Researcher: How does a binder grip a site where positively charged lysines and arginines surround nonpolar prolines? The target is a KANL3/Tex30 alpha/beta hydrolase-like domain-containing protein from Gammaproteobacteria.

Target sequence: MGIPCHRATFSVDMSNVYLLHGSGAGHGSAFLQVFKRELEALLNTSVTPITMAYMQEIEKTGKKRPPPRLPKLVTEVGDTIDKEAPVVLIGKSMGSRIIAELCQSHNVKACVALGFPFYPAKKEDKHRLENLQSSGAVPYLVCQGTRDSLGAIEWVARQTLPNNVNLHWIEGADHDFNVLKRYNRSQDLVIKELAKVSADFIASQDTNS

Starting 75-residue minibinder: QSFFDVLAEQLFEDEEDQKFLRDFLGDGEDDEEEEFKKLLKESKSAEEVMEKLGVPKENYKVFEKVIDYFEDFYE

In silico complex, binder last:
Amino acid sequence: MGIPCHRATFSVDMSNVYLLHGSGAGHGSAFLQVFKRELEALLNTSVTPITMAYMQEIEKTGKKRPPPRLPKLVTEVGDTIDKEAPVVLIGKSMGSRIIAELCQSHNVKACVALGFPFYPAKKEDKHRLENLQSSGAVPYLVCQGTRDSLGAIEWVARQTLPNNVNLHWIEGADHDFNVLKRYNRSQDLVIKELAKVSADFIASQDTNS
Amino acid sequence: QSFFDVLAEQLFEDEEDQKFLRDFLGDGEDDEEEEFKKLLKESKSAEEVMEKLGVPKENYKVFEKVIDYFEDFYE
């Protein structure tokens, strides 16, 4: 099925919310644990972590394993999600690329990227705007650090982003949302902001208000 | 099976290409992946990476696919 242009109704409490990890760490990371907890409290609903098979193997064996290429990851994750049920998808880094593609095959009501990897470091001509465009008309929020080496504000601000894509900048944050100590701002406070902005964005798509 | 053994099987159907990757990168100790990622971030081109690593020129096309893979996931 092709992507519907826009769904007529959406309710957060009737939608499954999924959280995808990035390439290097699963849901045992402090970042994802704090984010999930904060978001669940704000949405008053469960957020379901999805652990991809290569990461399950890493966690089981303690040995590093390369993730498969993006199309295989998209198929794998998509097969775990009901194609008809309304869903909200949230992805950190690599996960944000996967959820953009899932908009083509699933009933996705909103997406949130926690650090979209717009390009490989120093290689802006290999940008991934087409990947982001795959989200079609699905509301898509990108939370991004202004110093993110994979998508710095200077480059991103010059781009024409797809109409459905919204940006929220975290001043002074890098790709992992760390800020230097001179900013006097802990990572926990940044994560709380990420959860608040995500919850507000998701709720703004709710048609039952 | 090591990290690079798995990667070789993912990237290549050709057994000679798989063998090159495994032989060139060796047993793939855990810290070698991090050193490779650092080299990718410090370099401006795939050719620069391959020159610094000493990749034989006849294997540049094969090794470029390894570099493309890491740029897609480990940045």
């Amino acid at each position: 099925m092709g992507i519907p242009c826009h769904r007529a109704t959406f309710s957060v409490d009737m939608s499954n919310v999924y959280l995808l990890h990035g390439s290097g760490a699963g849901h045992g990371s402090a970042f994802l644990q704090v984010f999930k907890r904060e978001l669940e409290a704000l949405l008053n609903t469960s957020v379901t972590p999805i652990t991809m098979a290569y990461m399950q193997e890493i966690e089981k064996t303690g040995k590093k394993r390369p993730p498969p290429r993006l199309p295989k990851l998209v198929t794998e994750v998509g097969d775990t999600i009901d194609k008809e049920a309304p869903v909200v998808l949230i992805g950190k880094s690599m996960g944000s690329r996967i959820i953009a593609e899932l908009c083509q095959s699933h009933n996705v009501k909103a997406c949130v990227a926690l650090g979209f990897p717009f390009y490989p470091a120093k290689k802006e001509d290999k940008h991934r705007l087409e990947n982001l465009q795959s989200s079609g008309a699905v509301p898509y929020l990108v939370c991004q650090g202004t110093r993110d080496s994979l998508g710095a504000i200077e480059w991103v601000a010059r781009q024409t982003l797809p109409n459905n894509v919204n940006l929220h900048w975290i001043e002074g944050a890098d790709h992992d949302f760390n800020v230097l100590k001179r900013y006097n701002r802990s990572q926990d406070l940044v994560i709380k902001e990420l959860a608040k902005v995500s919850a507000d964005f998701i709720a703004s798509q709710d048609t039952n208000s | 099976q090591s990290f690079f053994d798995v990667l070789a099987e993912q990237l290549f159907e050709d057994e000679e290409d798989q063998k090159f990757l495994r032989d060139f990168l060796g047993d793939g100790e855990d810290d070698e992946e991090e050193e490779f990622k650092k080299l990718l971030k410090e370099s401006k081109s795939a050719e620069e990476v391959m020159e610094k690593l000493g990749v034989p020129k006849e294997n540049y096309k094969v090794f470029e696919k390894v570099i493309d893979y890491f740029e897609d996931f480990y940045e």

Modeller: It has to suit both charge and shape. All structures and binding outcomes here are computed, not measured. Each variant is compared with its parent, the best design so far.

Researcher: Binder Asp30, in helix 3, grazes target Lys64. What should D30S do to engagement?

Modeller: Probably nothing, so the parent stays. Ser30 makes no lasting contact, suggesting the acid contributes little.

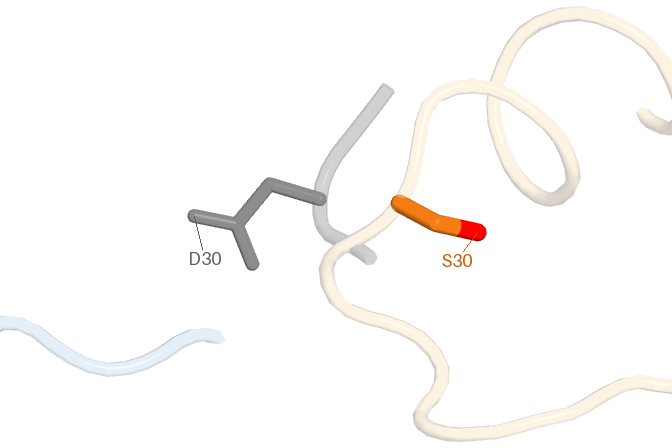
D30S, with the old binder overlaid on the new pose: old side chain gray, new orange, and no target residue (blue elsewhere) near enough to draw. Here and below, any dashes link polar atoms that lie close in one sampled model; the description keeps to bonds found in a majority of the models.

Researcher: Binder Phe73, in helix 5, contacts target Ser23, Pro67, Pro68, Arg69, Leu73 and Met94. How does F73M change binding?

Modeller: It greatly boosts predicted binding and is carried forward. Met73 rests against target Pro67, Arg69, Leu70 and Met94, where a flexible chain may fit better than a rigid ring. Binder Asp68 switches its salt bridge from target Lys126 to Arg69, while bridges to target Lys64 and Arg128 are lost.

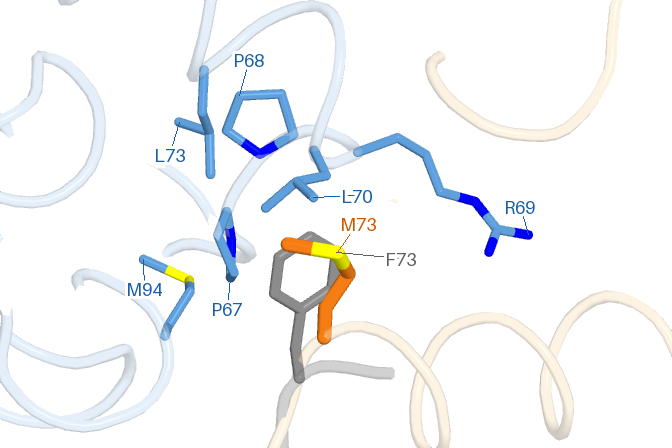
F73M among target Pro67, Arg69, Leu70 and Met94.

Researcher: Binder Phe3, in helix 1, lies along target Lys64, Arg65 and Pro66, and binder Asp68 pairs with target Arg69. Is the F3H, D68W variant worse than the parent?

Modeller: Yes, it is predicted to be far worse, with no reliable placement. Lost nonpolar packing or lost charge pairing could be responsible.

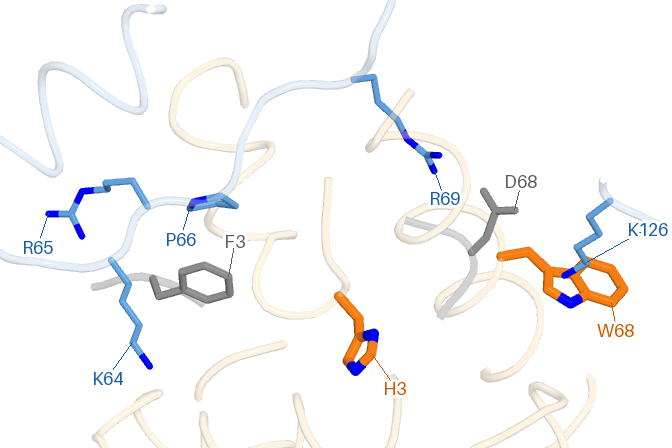
F3H and D68W on the parent's pose, near target Lys64, Pro66 and Arg69.

Researcher: Binder Asp31 skims target Lys64, while binder Asp72 forms salt bridges with target Arg69 and Arg97. Could D31M with D72K raise affinity?

Modeller: No, expected affinity falls sharply. The bound arrangement is uncertain. Lysine facing arginines would plausibly be repelled, though neither edit is tested alone.

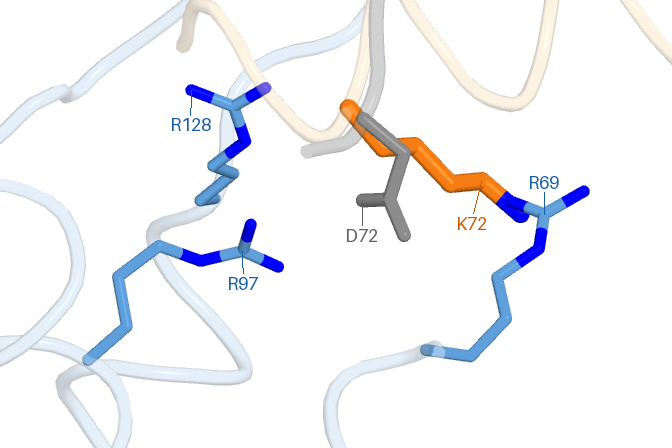
D72K on the parent's pose, near target Arg69, Arg97 and Arg128.

Researcher: Binder Phe3 covers target Lys64 to Pro66, binder Tyr69 meets target Pro66, Pro67 and Arg69, and the binder's terminal Glu75 contacts target Ser23, Ser93, Met94, Leu150 and His175. Are F3H, Y69H and E75Q beneficial together?

Modeller: No, they are modelled as highly detrimental, and no dependable complex emerges. Smaller, more polar histidines may cover the prolines poorly, but the edits cannot be separated.

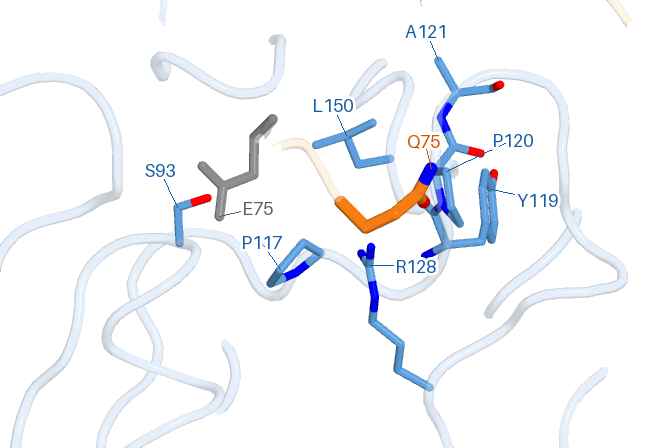
E75Q on the parent's pose, near target Ser93, Pro120 and Leu150.

Researcher: Binder Leu11 brushes target Arg69, and binder Glu75 hydrogen-bonds to target Ser23 and Ser93. With L11Q and E75Q, does the binder hold on differently?

Modeller: Yes, its predicted hold is far better, making this the parent. Gln11 hydrogen-bonds to target Arg69. Gln75 settles against target Pro120 and Leu150 and bonds to the backbone of target Ala121, perhaps because an amide can donate hydrogen bonds. Binder Glu34 also regains its bridge to target Lys64.

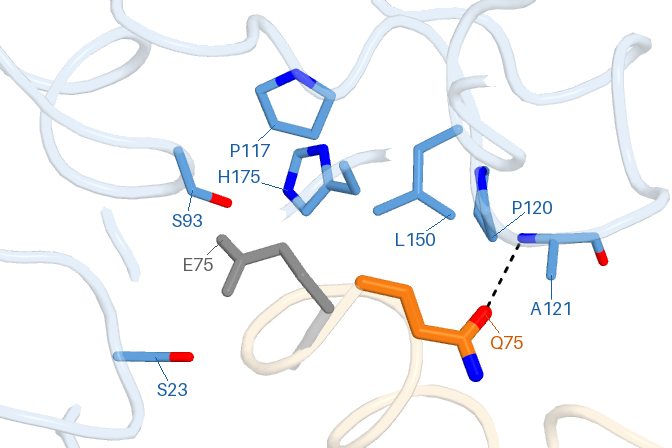
E75Q with target Ser23, Ser93, Pro120, Ala121 and Leu150.

Researcher: What should F3M with Q75I do, given binder Phe3 on target Lys64 to Pro66 and binder Gln75's bond to target Ala121?

Modeller: Engagement is predicted to be much weaker. Met3 keeps the same neighbours, but Ile75 loses target Pro120, Ala121 and Leu150. That points tentatively to the missing amide.

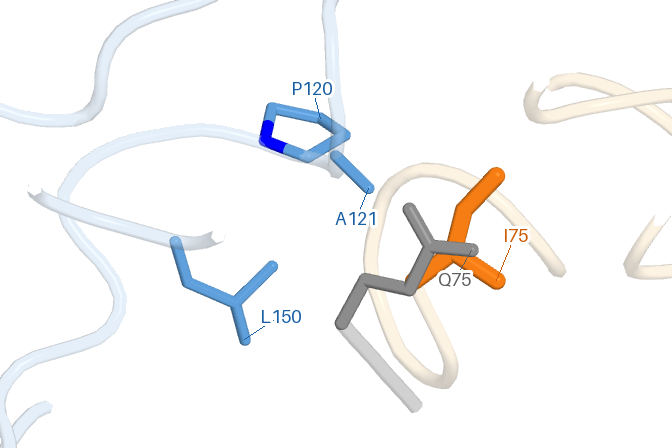
Q75I beside target Pro120, Ala121 and Leu150.

Researcher: Binder Gln11 hydrogen-bonds to target Arg69. How does Q11L alone change binding?

Modeller: Computed binding stays about level, and the parent stands. Leu11 hardly reaches that arginine, so the bond seems dispensable and E75Q likely explains the earlier gain.

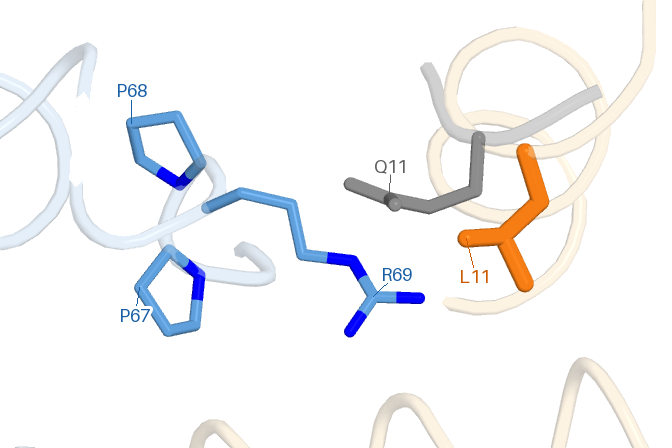
Q11L beside target Pro67, Pro68 and Arg69.

Researcher: Binder Phe3 lines target Lys64 to Pro66, and binder Met73 sits against target Pro67, Arg69 and Met94. Is the F3Y, M73F variant worse?

Modeller: Yes, far worse in the prediction. Tyr3 retains its partners, whereas Phe73 loses target Arg69 and Met94, consistent with methionine fitting better.

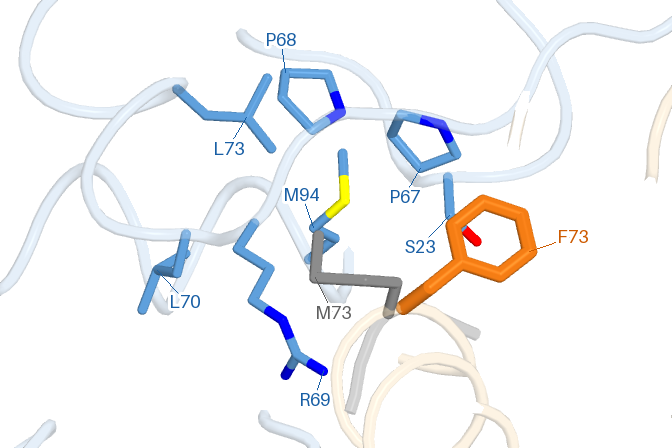
M73F among target Ser23, Pro67, Arg69 and Met94.

Researcher: Could M73K, replacing that same methionine beside target Arg69 and Met94, increase affinity?

Modeller: No, predicted affinity drops steeply, leaving no trustworthy pose. Lysine is flexible too, but its charge probably suits neither the nonpolar patch nor the arginine.

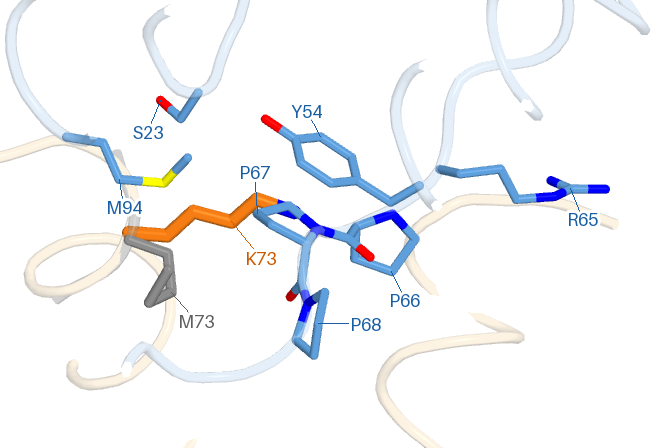
M73K on the parent's pose, near target Ser23, Pro67 and Met94.

Researcher: Binder Ser2 lightly touches target Arg65, and binder Asp72 pairs with target Arg69 and Arg97. Is S2D with D72I beneficial?

Modeller: No, it is predicted to be very harmful, and the binder's position is unresolved. Simply losing the acid at 72 could explain both this and the D72K variant, though each carries another edit.

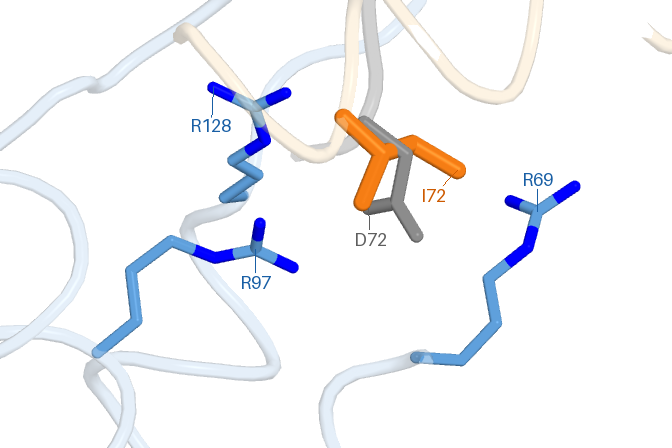
D72I on the parent's pose, near target Arg69, Arg97 and Arg128.

Researcher: Binder Lys41, in helix 3, and Ser43, in the following loop, both graze target Lys122. Do K41F and S43N alter the hold?

Modeller: Not really; the modelled hold is similar, so neither is kept. Phe41 reaches target Ala121 and Ser149, and binder Lys44 meets target Lys122, while Asn43 stays marginal. This extra packing apparently adds little.

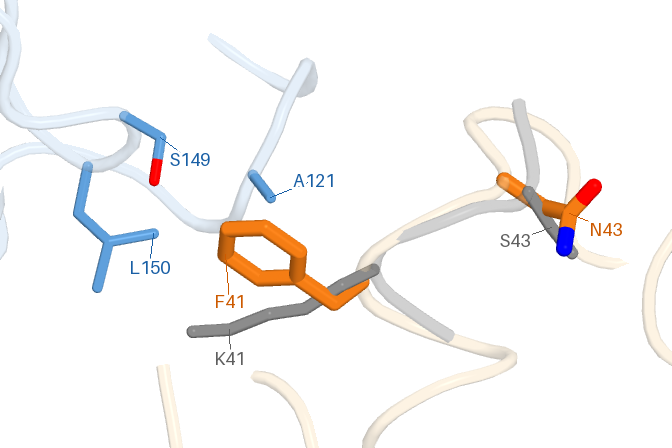
K41F and S43N with target Ala121, Ser149 and Leu150.

Researcher: Binder Gln11 bonds to target Arg69, binder Tyr69 bonds to target Pro67's backbone, and binder Tyr74 leans on target Ser23 and Pro67. What do you expect from Q11D, Y69F and Y74M?

Modeller: Much weaker predicted engagement, without a credible bound structure. Losing the tyrosine hydroxyl at 69 or the ring at 74 may matter, but no edit is isolated.

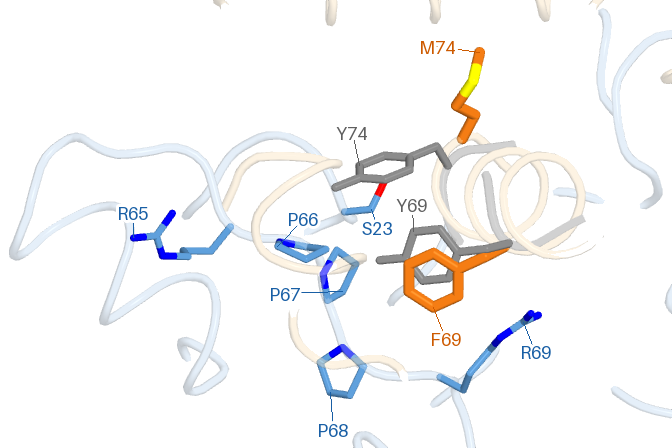
Y69F and Y74M on the parent's pose, near target Ser23, Pro66 and Pro67.

Researcher: Binder Gln11 bonds to target Arg69, binder Glu33 forms a salt bridge with target Lys64, and binder Leu40 has no stable contact. How do Q11L, E33I and L40I change binding?

Modeller: They improve predicted binding, and all are carried forward. Binder Ile33, Asp30 and Glu34 press against target Lys64, and binder Gln10 shifts its bond from target Pro66 to Pro67. Leu11 is marginal and Ile40 has no regular partner. Isoleucine at 33 may suit the lysine's hydrocarbon stem, though the credit is uncertain.

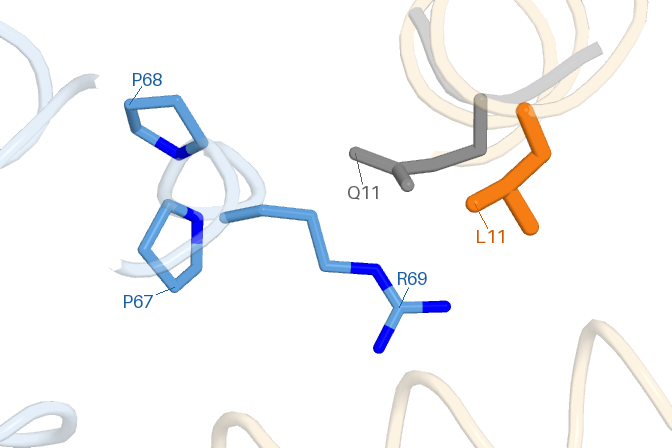
Q11L near target Pro67, Pro68 and Arg69.

Researcher: Binder Phe3 covers target Lys64 to Pro66, and binder Glu71 pairs with target Lys123 and Lys126. Is the F3Y, E71D variant worse?

Modeller: No, it is computed to be about equivalent, and the parent remains. Both positions keep their contacts, presumably because ring and charge are preserved.

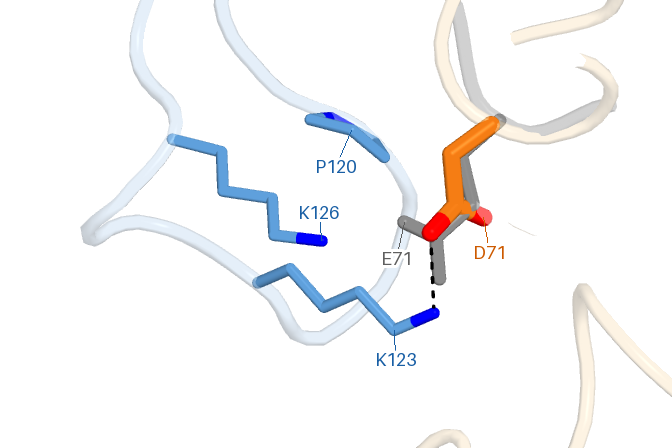
E71D beside target Pro120, Lys123 and Lys126.

Researcher: With binder Phe3 on that same stretch and binder Met73 against target Pro67, Arg69 and Met94, could F3L plus M73F strengthen binding?

Modeller: No, expected binding is greatly reduced. Leu3 keeps its neighbours. Phe73 touches target Tyr54 but loses target Arg69, as do binder Asp68 and Tyr69. The ring may unsettle helix 5, although F3L could contribute.

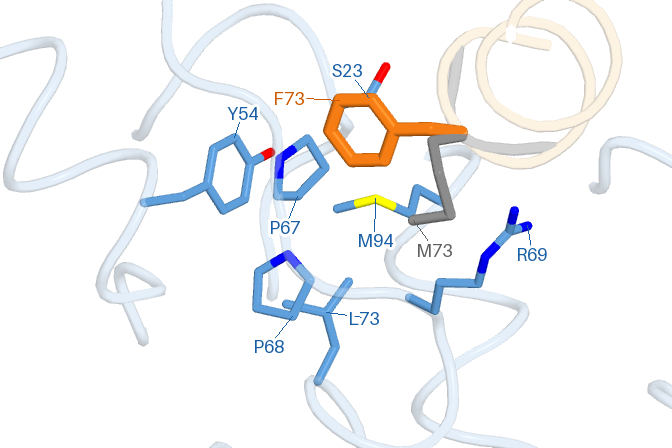
M73F among target Tyr54, Pro67, Arg69 and Met94.

Researcher: Binder Phe3 and Asp30 both touch target Lys64, and binder Gln75 meets target Pro120, Ala121, Arg128 and Leu150. Are F3Y, D30Q and Q75K beneficial?

Modeller: No, the prediction is strongly unfavorable. Tyr3 and Gln30 keep their contacts, while Lys75 leaves target Pro120, Ala121 and Arg128 and pairs with target Asp176. Since F3Y and an edit at 30 are tolerated elsewhere, Q75K is the likeliest cause despite its new salt bridge.

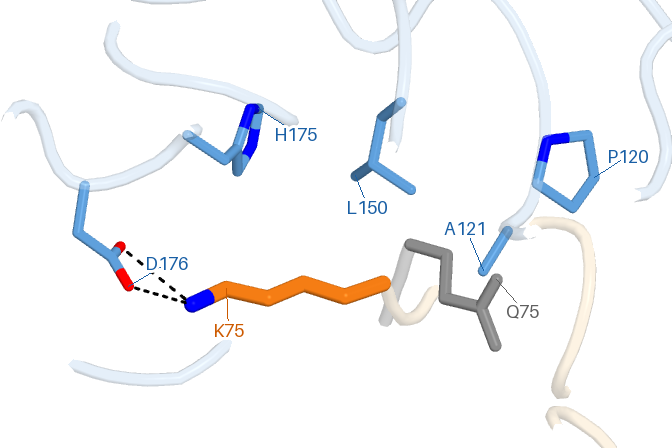
Q75K with target Pro120, Ala121, Leu150 and Asp176.

Researcher: Which design is best overall?

Modeller: The one carrying F73M, E75Q, E33I and L40I, predicted to bind far better than the start: QSFFDVLAEQLFEDEEDQKFLRDFLGDGEDDEIEEFKKLIKESKSAEEVMEKLGVPKENYKVFEKVIDYFEDMYQ

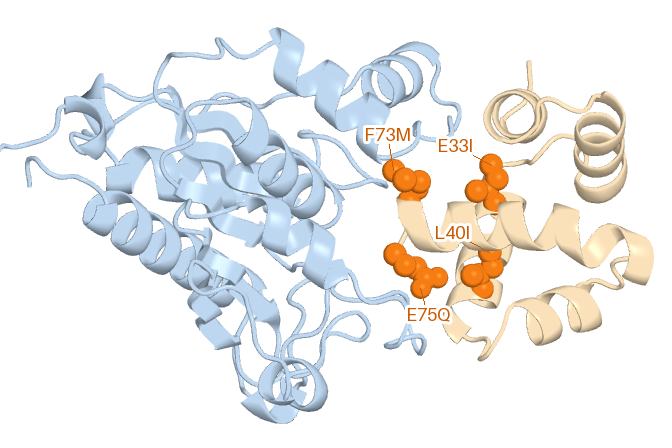
The final complex, with the target pale blue, the binder pale orange and side chains that differ from the start as orange spheres.

Researcher: What does this target want from a binder?

Modeller: The predictions favor an interface built around helix 5 and the binder's tail. Position 73 prefers flexible, nonpolar methionine against target Pro67, Arg69 and Met94, and position 75 prefers neutral glutamine by target Pro120 and Ala121. Acids at binder 68, 71 and 72 meet the target's lysines and arginines, while rings at binder 3, 69 and 74 cover its prolines, though that evidence comes from combined edits. Packing binder Ile33 against target Lys64 may help, and binder positions 11, 30, 41 and 43 seem tolerant.

The predictions argue against phenylalanine or lysine at binder 73 and glutamate at 75. Less certainly, they also disfavor isoleucine or lysine at 75, histidine at 3, and removing the acid at 72.